# Side-chain edits in a minibinder against an ABM domain-containing protein

The target, an ABM domain-containing protein from Sphingomonadaceae: MSSAVQLFIELDLIEEKEAEFEAAFREVVDLAEKNQVRLSYDFYRDPSAPTKIYAIEKHEDADSLARHFQVAMPALQKAWACARPVRTLILGDLPGHLKTMMEQNGCIVVPTWLE

The starting 64-residue binder: SERERLMRQISILEEQAEEAAREGDEVDLIFALYFLIKAAVFLIGMGSEEARRRLERAKRKYFD

Folding the sequences together gives this model.
């Protein structure tokens, strides 16, 4: 049935690198579109804490997430130089070995509950 | 230290990438490389030249 995977990502933006961060993520989106990777990115920011960034990514399944990483890796590398990850939640059902790999690398994997 | 822990994590991810490549597990390879590059970029920002060398090696081996 559904194997949709969502990411909730909390980042601390490095001061003075906001423009570079925005440019890197525009490149991520452009690379995904160019390679026909279907995904959804939404970014959120508290104006009272402007270096705290929240992102939600939606992917059709784990394979689609992997393809996203593959096509956008050069741009993602640039983005990671501009921000520090604080927390990454992976929401959905992953094969056990992928779940283990994600957890070993600091992600919190939260399986589907309702539906 | 955090630097030492992340360098050990990169070593583990290098082994996981090699195994995934040998077995033809492309999804596993991509995820291992994703976390390897992410950890390396963080360490490079902290001044690690070893992390820079490992990142360049991984890119040469799997992307070029």
């Amino acid at each position: 049935m559904s194997s949709a995977v969502q990411l909730f990502i909390e980042l601390d933006l490095i001061e003075e690198k906001e423009a570079e961060f925005e440019a890197a993520f525009r490149e991520v989106v452009d690379l995904a579109e160019k390679n026909q990777v279907r995904l959804s990115y939404d970014f959120y920011r508290d104006p009272s804490a402007p270096t705290k960034i929240y992102a939600i990514e939606k992917h059709e399944d784990a394979d689609s997430l992997a393809r996203h990483f593959q096509v956008a890796m050069p741009a993602l590398q640039k983005a990671w130089a501009c921000a520090r990850p604080v927390r990454t939640l992976i929401l959905g059902d992953l094969p056990g070995h992928l779940k283990t790999m994600m957890e070993q690398n600091g992600c919190i994997v939260v399986p589907t509950w309702l539906e | 230290s955090e630097r030492e822990r992340l360098m050990r994590q990169i070593s583990i991810l290098e082994e996981q990438a090699e195994e995934a490549a040998r077995e033809g597990d492309e999804v596993d390879l991509i995820f291992a490389l994703y976390f390897l590059i992410k950890a390396a970029v963080f360490l490079i920002g902290m001044g690690s030249e070893e992390a820079r060398r490992r990142l360049e090696r991984a890119k040469r081996k799997y992307f070029d």

The target site comprised helical residues from Ala62 to Ala81 and from His97 to Asn105, together with strand residues Arg84 and Pro85 and loop residue Cys107. The binder's second helix lay across it, with its first and third helices adding peripheral contacts. All structures and outcomes here were computed from models of the interface, not measured. Each variant was built on the reference, the best design so far. Edited residues belong to the binder, and the residues they touch to the target.

## 1. Position 38

The first variant had histidine in place of Lys38, a second-helix residue lying against target Trp80 and Pro85. It scored below the reference, the starting design. Histidine kept both partners, so the contacts did not explain the drop.

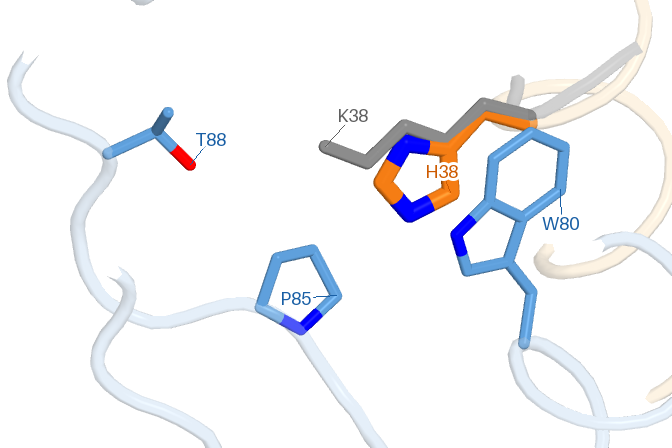
Histidine in place of Lys38 near target Trp80, Pro85 and Thr88, with the old side chain gray, the new one orange and target residues blue. Dashes in these pictures mark polar contacts in a single prediction; the description keeps to bonds found in a majority of the models.

## 2. Position 28

Leucine was tried in place of Asp28, which hydrogen-bonded from the second helix to target His97. The predicted effect was neutral, and the edit was not kept. Leucine rested against His97, Leu98 and Met101, while binder Asp25 took over the hydrogen bond, possibly offsetting the loss.

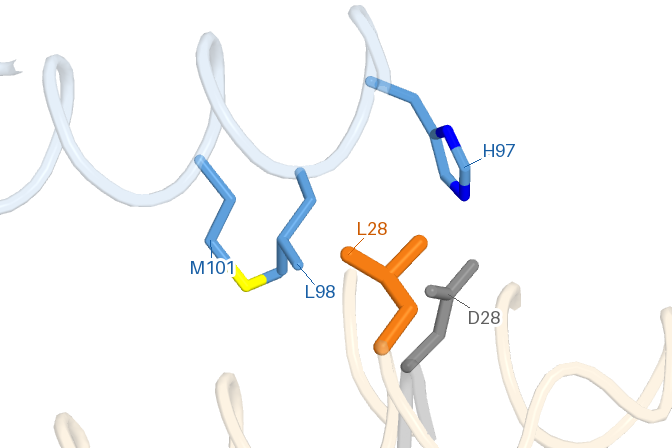
Leucine in place of Asp28, with target His97, Leu98 and Met101.

## 3. Positions 9, 13, 27 and 31

This variant had lysine in place of Gln9, tyrosine in place of Leu13, serine in place of Val27 and tyrosine in place of Phe31. In the first helix, Gln9 had hydrogen-bonded to target Gln104 and Asn105, and Leu13 had touched Asn105. In the second, Val27 had met Ala66 and Leu98, and Phe31 had nestled among Leu65, Ala66, Phe69, Leu98 and Met102.

It scored far below the reference. Ser27 hydrogen-bonded to target Asp63 and Tyr31 to the backbone of Ala62 and Ala66, but the first helix largely let go of Asn105. The new bonds may not have repaid the cost of burying hydroxyl groups.

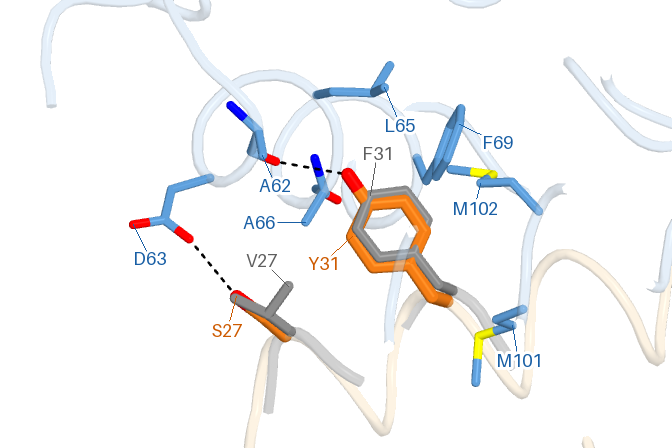
Tyrosine in place of Phe31 and serine in place of Val27, with target Ala62, Asp63, Ala66 and Phe69.

## 4. Positions 30, 31, 32 and 34

The edits were serine in place of Ile30, proline in place of Phe31, and phenylalanine in place of both Ala32 and Tyr34. Beside Phe31 in its pocket, Ile30 had touched target Ala66 and Gln70, Ala32 had grazed Met101, and Tyr34 had covered Phe69, Met73 and Trp80. The predicted effect was strongly negative, and the binder could not be placed reliably. Proline probably both vacated the pocket and distorted the helix, although no edit was isolated.

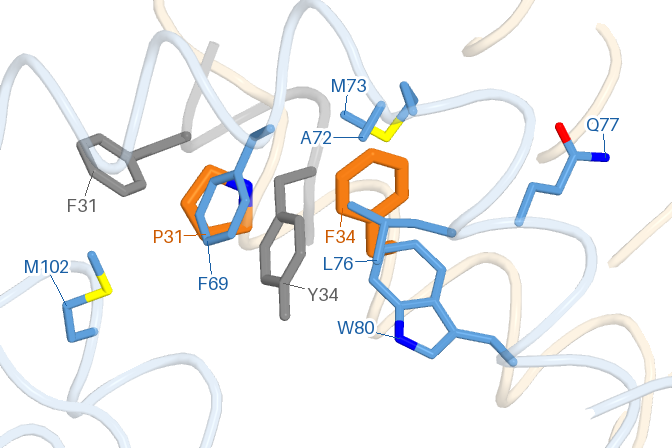
Proline in place of Phe31 and phenylalanine in place of Tyr34, laid onto the reference pose near target Phe69, Met73 and Trp80.

## 5. Positions 9, 37, 38 and 42

Here methionine stood in place of Gln9, histidine in place of Ile37, arginine in place of Lys38 and lysine in place of Phe42. Ile37 had contacted target Met73, Gln77 and Trp80, and Phe42 had leaned on Arg84. The variant underperformed badly in silico. Arg38 gained a hydrogen bond to Thr88, but Met9 made none, His37 lost Met73 and Lys42 had no steady partner. Repulsion between Lys42 and target Arg84 may have contributed.

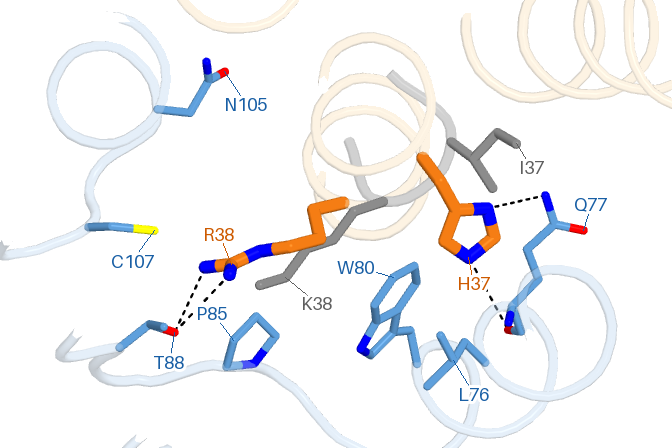
Histidine in place of Ile37 and arginine in place of Lys38, with target Gln77, Trp80, Pro85 and Thr88.

## 6. Position 42

Histidine went in place of Phe42, the ring against target Arg84. The variant scored level with the reference and was set aside. Histidine preserved the contact and added a hydrogen bond, suggesting that either flat ring suited the arginine.

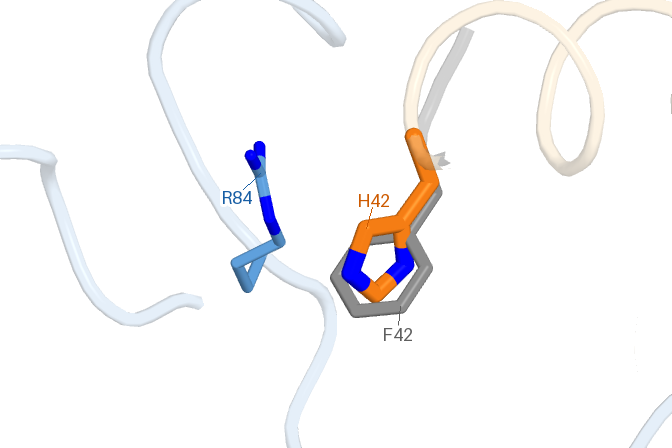
Histidine in place of Phe42, with target Arg84.

## 7. Positions 31, 38, 41 and 55

This variant carried alanine in place of the pocket residue Phe31, proline in place of Lys38, isoleucine in place of Val41 and phenylalanine in place of Leu55. Val41 had touched target Gln77, Trp80 and Ala81, while Leu55, in the third helix, had only brushed Gln77. It was predicted to bind far more weakly, with no dependable arrangement of the complex. An emptied pocket and a mid-helix proline were both plausible causes.

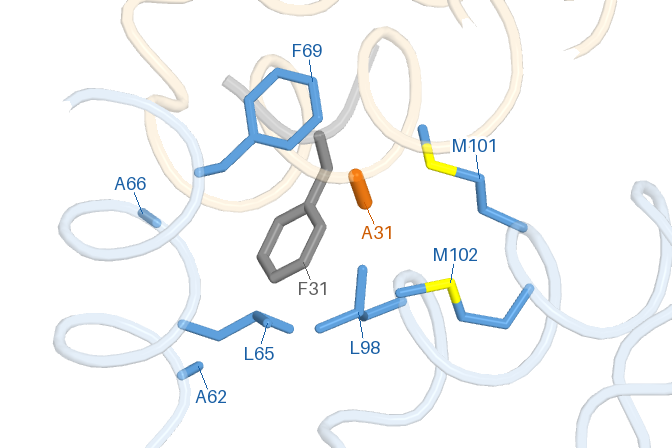
Alanine in place of Phe31, with target Leu65, Phe69, Leu98 and Met102.

## 8. Position 38

Glycine in place of Lys38 removed the side chain that met target Trp80 and Pro85. The predicted effect was negative. Only a faint contact with Trp80 remained, and glycine may also have loosened the helix.

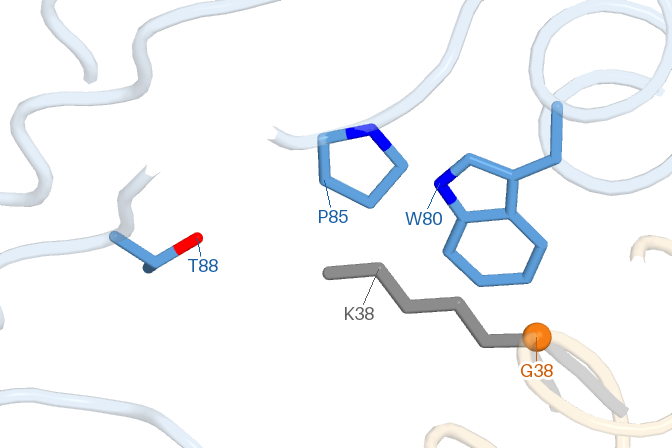
Glycine in place of Lys38, with target Trp80, Pro85 and Thr88.

## 9. Positions 31, 34, 35 and 63

Four aromatic residues changed, with leucine in place of Phe31, arginine in place of Tyr34, tryptophan in place of Phe35 and methionine in place of binder Phe63. Phe35 had lain against target Met102, Asn105 and Cys107, and Phe63 against Met73. The variant fell far below the reference, and its position on the target was uncertain. A smaller pocket residue and a charge beside target Phe69 may both have fitted the nonpolar surface poorly.

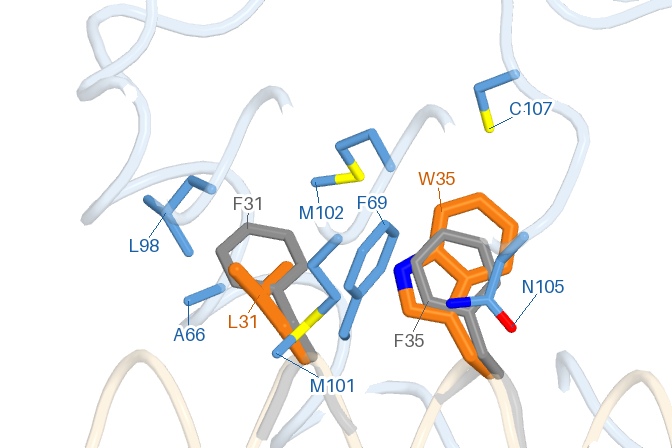
Leucine in place of Phe31 and tryptophan in place of Phe35, laid onto the reference pose near target Phe69, Leu98, Met102 and Cys107.

## 10. Positions 34, 41, 42 and 55

The edits put glutamine in place of Tyr34, alanine in place of Val41, leucine in place of Phe42 and isoleucine in place of Leu55. The first three had covered the target from Phe69 through Trp80 to Arg84. The predicted effect was sharply negative, and no trustworthy pose emerged. Thinning the nonpolar cover at several points may have been responsible.

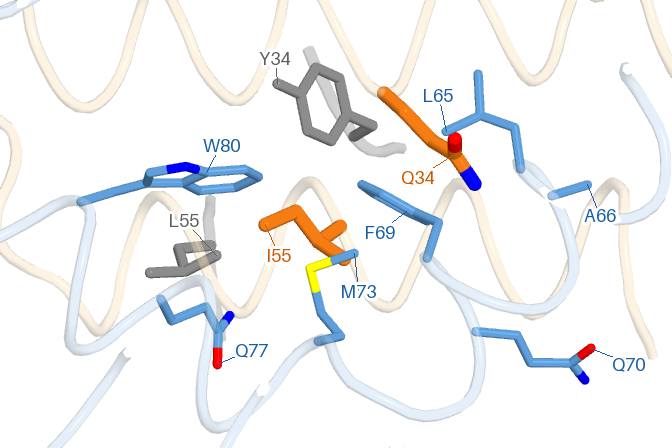
Glutamine in place of Tyr34 and isoleucine in place of Leu55, with target Phe69, Met73, Gln77 and Trp80.

## 11. Positions 28, 31, 35 and 38

This variant combined leucine in place of Asp28, valine in place of Phe31, serine in place of Phe35 and tryptophan in place of Lys38. Both phenylalanines had contacted target Met102. It underperformed by a wide margin in silico, without a credible docked structure. Since Leu28 alone had been neutral, the other edits were likelier causes, particularly the loss of both rings.

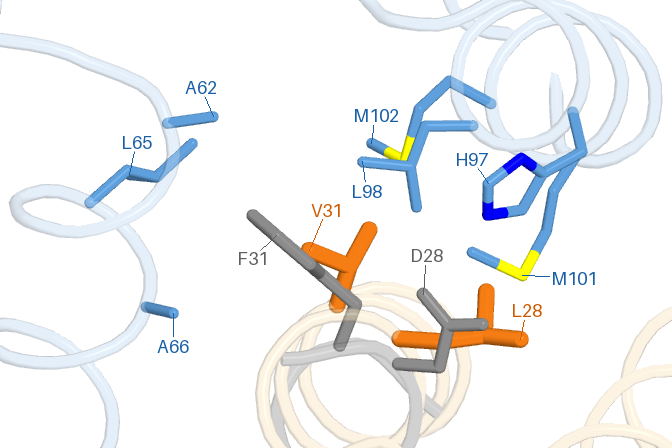
Valine in place of Phe31 and leucine in place of Asp28, with target Leu65, His97, Leu98 and Met102.

## 12. Position 34

Leucine was placed on its own in place of Tyr34, which spanned target Phe69, Met73 and Trp80. The score was essentially unchanged, and the reference stayed. Leucine kept Phe69 and Trp80 but lost Met73, so the aromatic ring appeared dispensable.

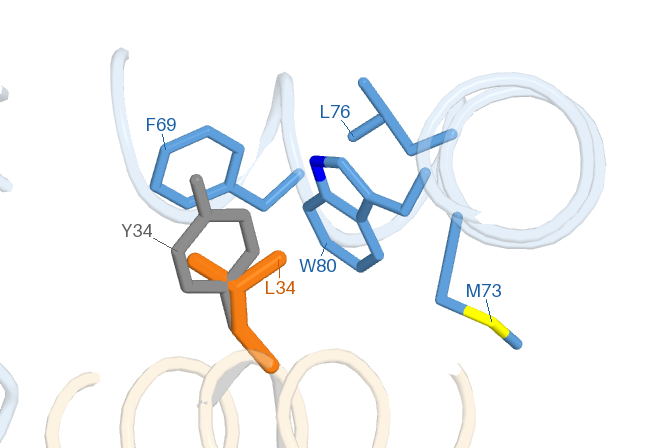
Leucine in place of Tyr34, with target Phe69, Met73, Leu76 and Trp80.

## 13. Positions 13, 16, 31 and 41

The variant had arginine in place of Leu13, isoleucine in place of Gln16, histidine in place of Phe31 and arginine in place of Val41. Gln16 had only skimmed target Met101 and Gln104, whereas the others had made close nonpolar contacts. Predicted binding was much weaker, and the placement was unreliable. Polar histidine in the pocket and bulky charges near target Asn105 and Trp80 could each have interfered.

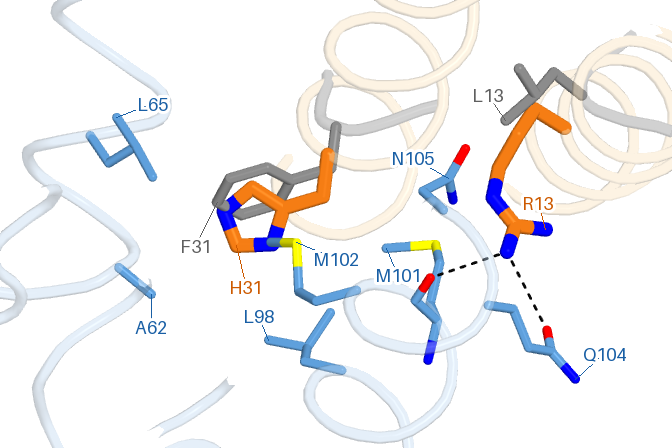
Histidine in place of Phe31 and arginine in place of Leu13, with target Leu65, Leu98, Met102 and Asn105.

## 14. Positions 9, 13, 33 and 35

The edits were methionine in place of Gln9, isoleucine in place of Leu13, aspartate in place of Leu33 and tryptophan in place of Phe35. Leu33 had lightly touched target Met73, and the others had all met Asn105. The variant scored far below the reference. Trp35 additionally reached Met101, but position 9 lost its hydrogen bonds and Asp33 had no stable partner. A charge at position 33 may also have disturbed the binder's own packing.

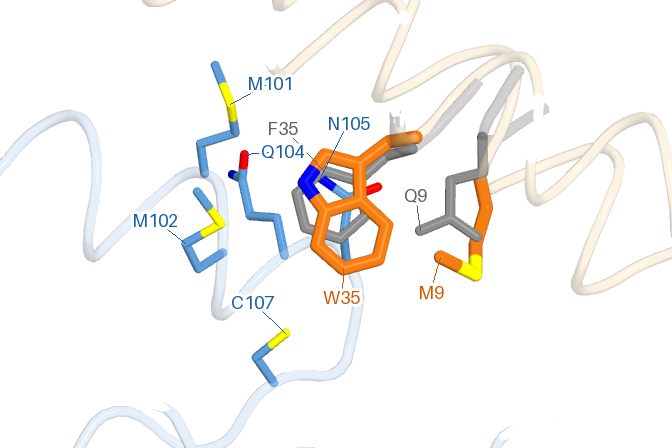
Tryptophan in place of Phe35 and methionine in place of Gln9, with target Met101, Met102, Asn105 and Cys107.

## 15. Position 30

Tryptophan was introduced in place of Ile30, which touched target Ala66 and Gln70. The variant far outperformed the reference in silico and replaced it. Trp30 kept both partners and extended to Phe69 and Met73, while binder Val27, Ala32 and Tyr34 picked up target Asp63, Met101 and Leu76, respectively. The broad indole probably covered nonpolar surface beyond isoleucine's reach.

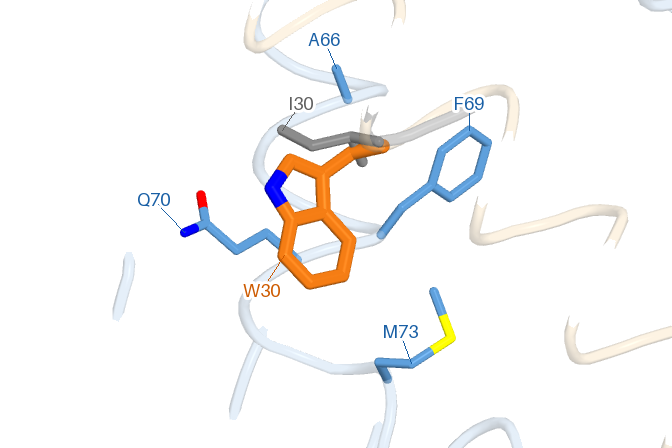
Tryptophan in place of Ile30, with target Ala66, Phe69, Gln70 and Met73.

## 16. Position 13

On the Trp30 design, tryptophan was tried in place of Leu13, which rested on target Asn105. The predicted effect was strongly negative. Trp13 hydrogen-bonded to Asn105, but binder Gln9 lost its own bond to that residue, and binder Ala32 lost Met101. The large ring may have crowded this edge of the interface.

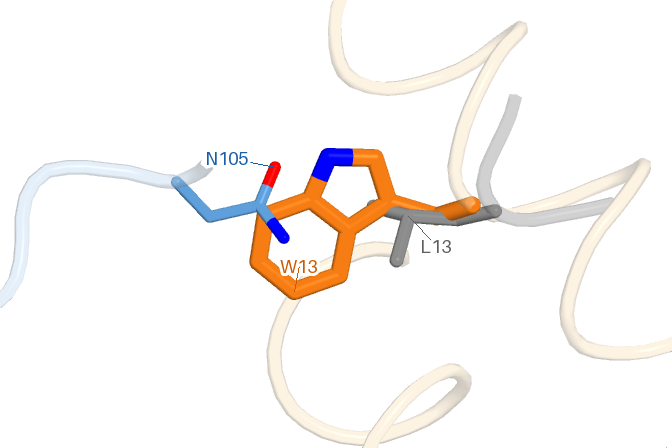
Tryptophan in place of Leu13, with target Asn105.

## 17. Positions 23, 34, 37 and 38

This variant had alanine in place of both Glu23 and Tyr34, threonine in place of Ile37 and asparagine in place of Lys38. Glu23 had lacked a steady partner, Tyr34 had touched target Phe69, Leu76 and Trp80, and Ile37 and Lys38 had flanked Trp80.

It was predicted to bind more tightly and became the reference, carrying all four edits forward. Thr37 and Asn38 kept their predecessors' partners, while Ala34 retained only Phe69. Binder Gln16 now touched Met101 and hydrogen-bonded to Gln104 and Asn105. Smaller side chains may have let the binder settle differently, but no single edit could be credited.

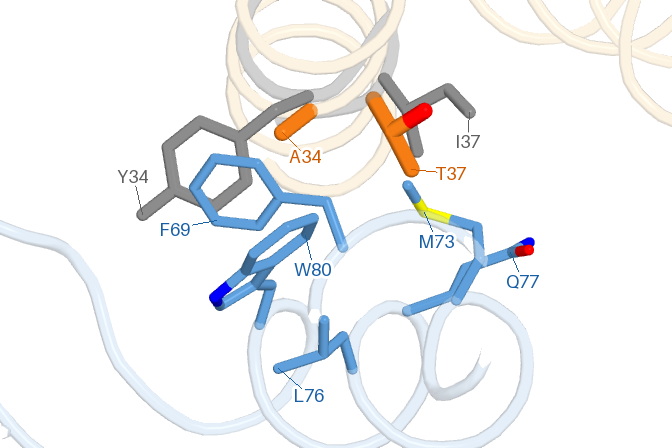
Threonine in place of Ile37 and alanine in place of Tyr34, with target Phe69, Met73, Gln77 and Trp80.

## 18. Positions 2, 31, 34 and 38

The edits were aspartate in place of Glu2, tyrosine in place of Phe31, threonine in place of Ala34 and aspartate in place of Asn38. In the reference, Glu2 formed a salt bridge with target Arg84, and Phe31 also reached Ala62. The variant scored below the reference. Asp38 took over the salt bridge but lost Pro85, Thr34 reached Trp80, and Tyr31 hydrogen-bonded to the Ala62 backbone. Binder Gln16 lost its contacts, which may have outweighed these gains.

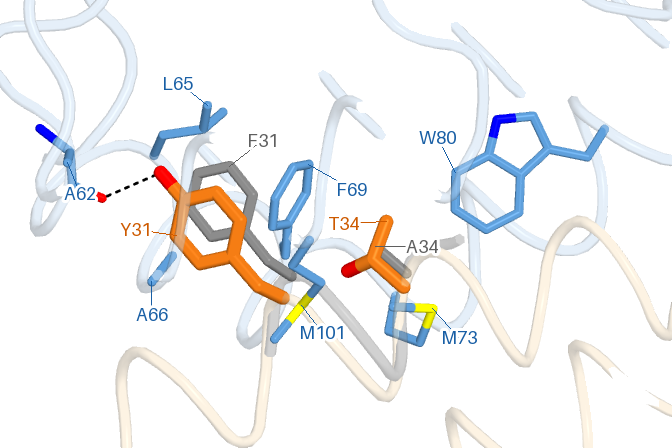
Tyrosine in place of Phe31 and threonine in place of Ala34, with target Ala62, Leu65, Phe69 and Trp80.

## 19. Positions 25, 30, 34 and 41

This variant had asparagine in place of Asp25, isoleucine in place of Trp30, tyrosine in place of Ala34 and isoleucine in place of Val41. Asp25, in a loop, had grazed target His97, Trp30 had spanned Ala66 to Met73, and Val41 had met Gln77 and Trp80. It underperformed heavily in silico. Ile41 gained Ala81, but Tyr34 touched only Phe69, and Ile30 lost Phe69 and Met73. Given variant 15, removing the tryptophan was the likeliest cause.

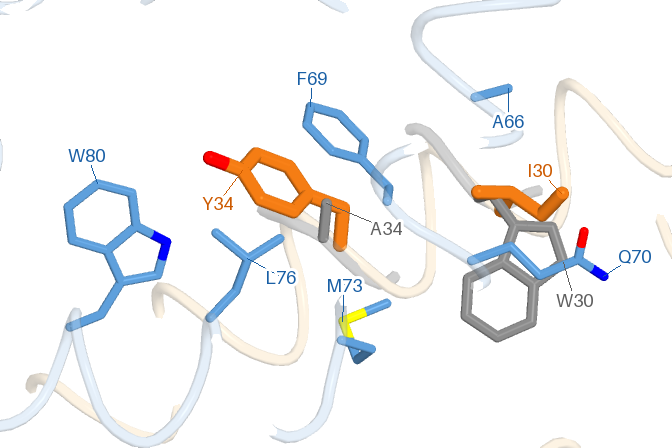
Isoleucine in place of Trp30 and tyrosine in place of Ala34, with target Ala66, Phe69, Gln70 and Met73.

## The final design and what the predictions favored

Variant 17 was the best overall, scoring far above the start with a confidently predicted interface. It combined Ala23, Trp30, Ala34, Thr37 and Asn38.

Its sequence: SERERLMRQISILEEQAEEAARAGDEVDLWFALAFLTNAAVFLIGMGSEEARRRLERAKRKYFD

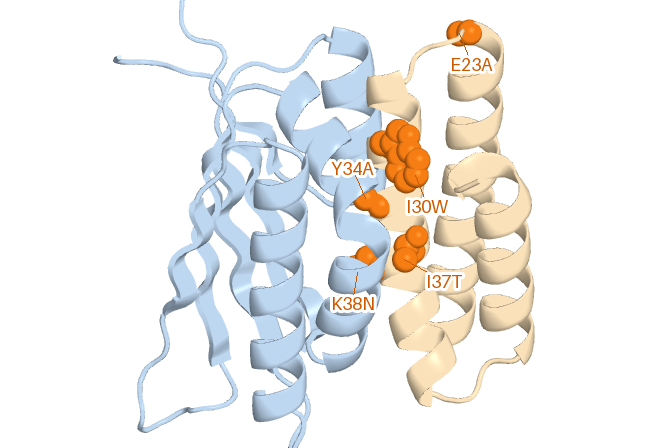
The final complex, with the target pale blue, the binder pale orange and side chains that differ from the start shown as orange spheres.

The predictions favored an aromatic core on the binder's second helix: tryptophan at 30 over target Ala66, Phe69, Gln70 and Met73, phenylalanine at 31 in the pocket lined by Leu65, Phe69, Leu98 and Met102, and phenylalanine at 35 against Met102 and Cys107. Only Trp30 was tested alone, but every variant that altered Phe31 or Phe35 scored lower.

Near target Phe69 and Trp80, position 34 did not need a ring, and compact Ala34, Thr37 and Asn38 worked in combination. Phenylalanine or histidine at 42 suited target Arg84, which also paired with binder Glu2. At the polar edge, the best design used glutamines at 9 and 16 for hydrogen bonds to target Asn105, with leucine between them at 13.

The predictions argued against tryptophan at 13, histidine or glycine at 38 and, less directly, proline within the second helix or smaller or more polar residues at 31. An added hydrogen bond was often not enough, and the clearest gain came with broader coverage of the target's nonpolar surface.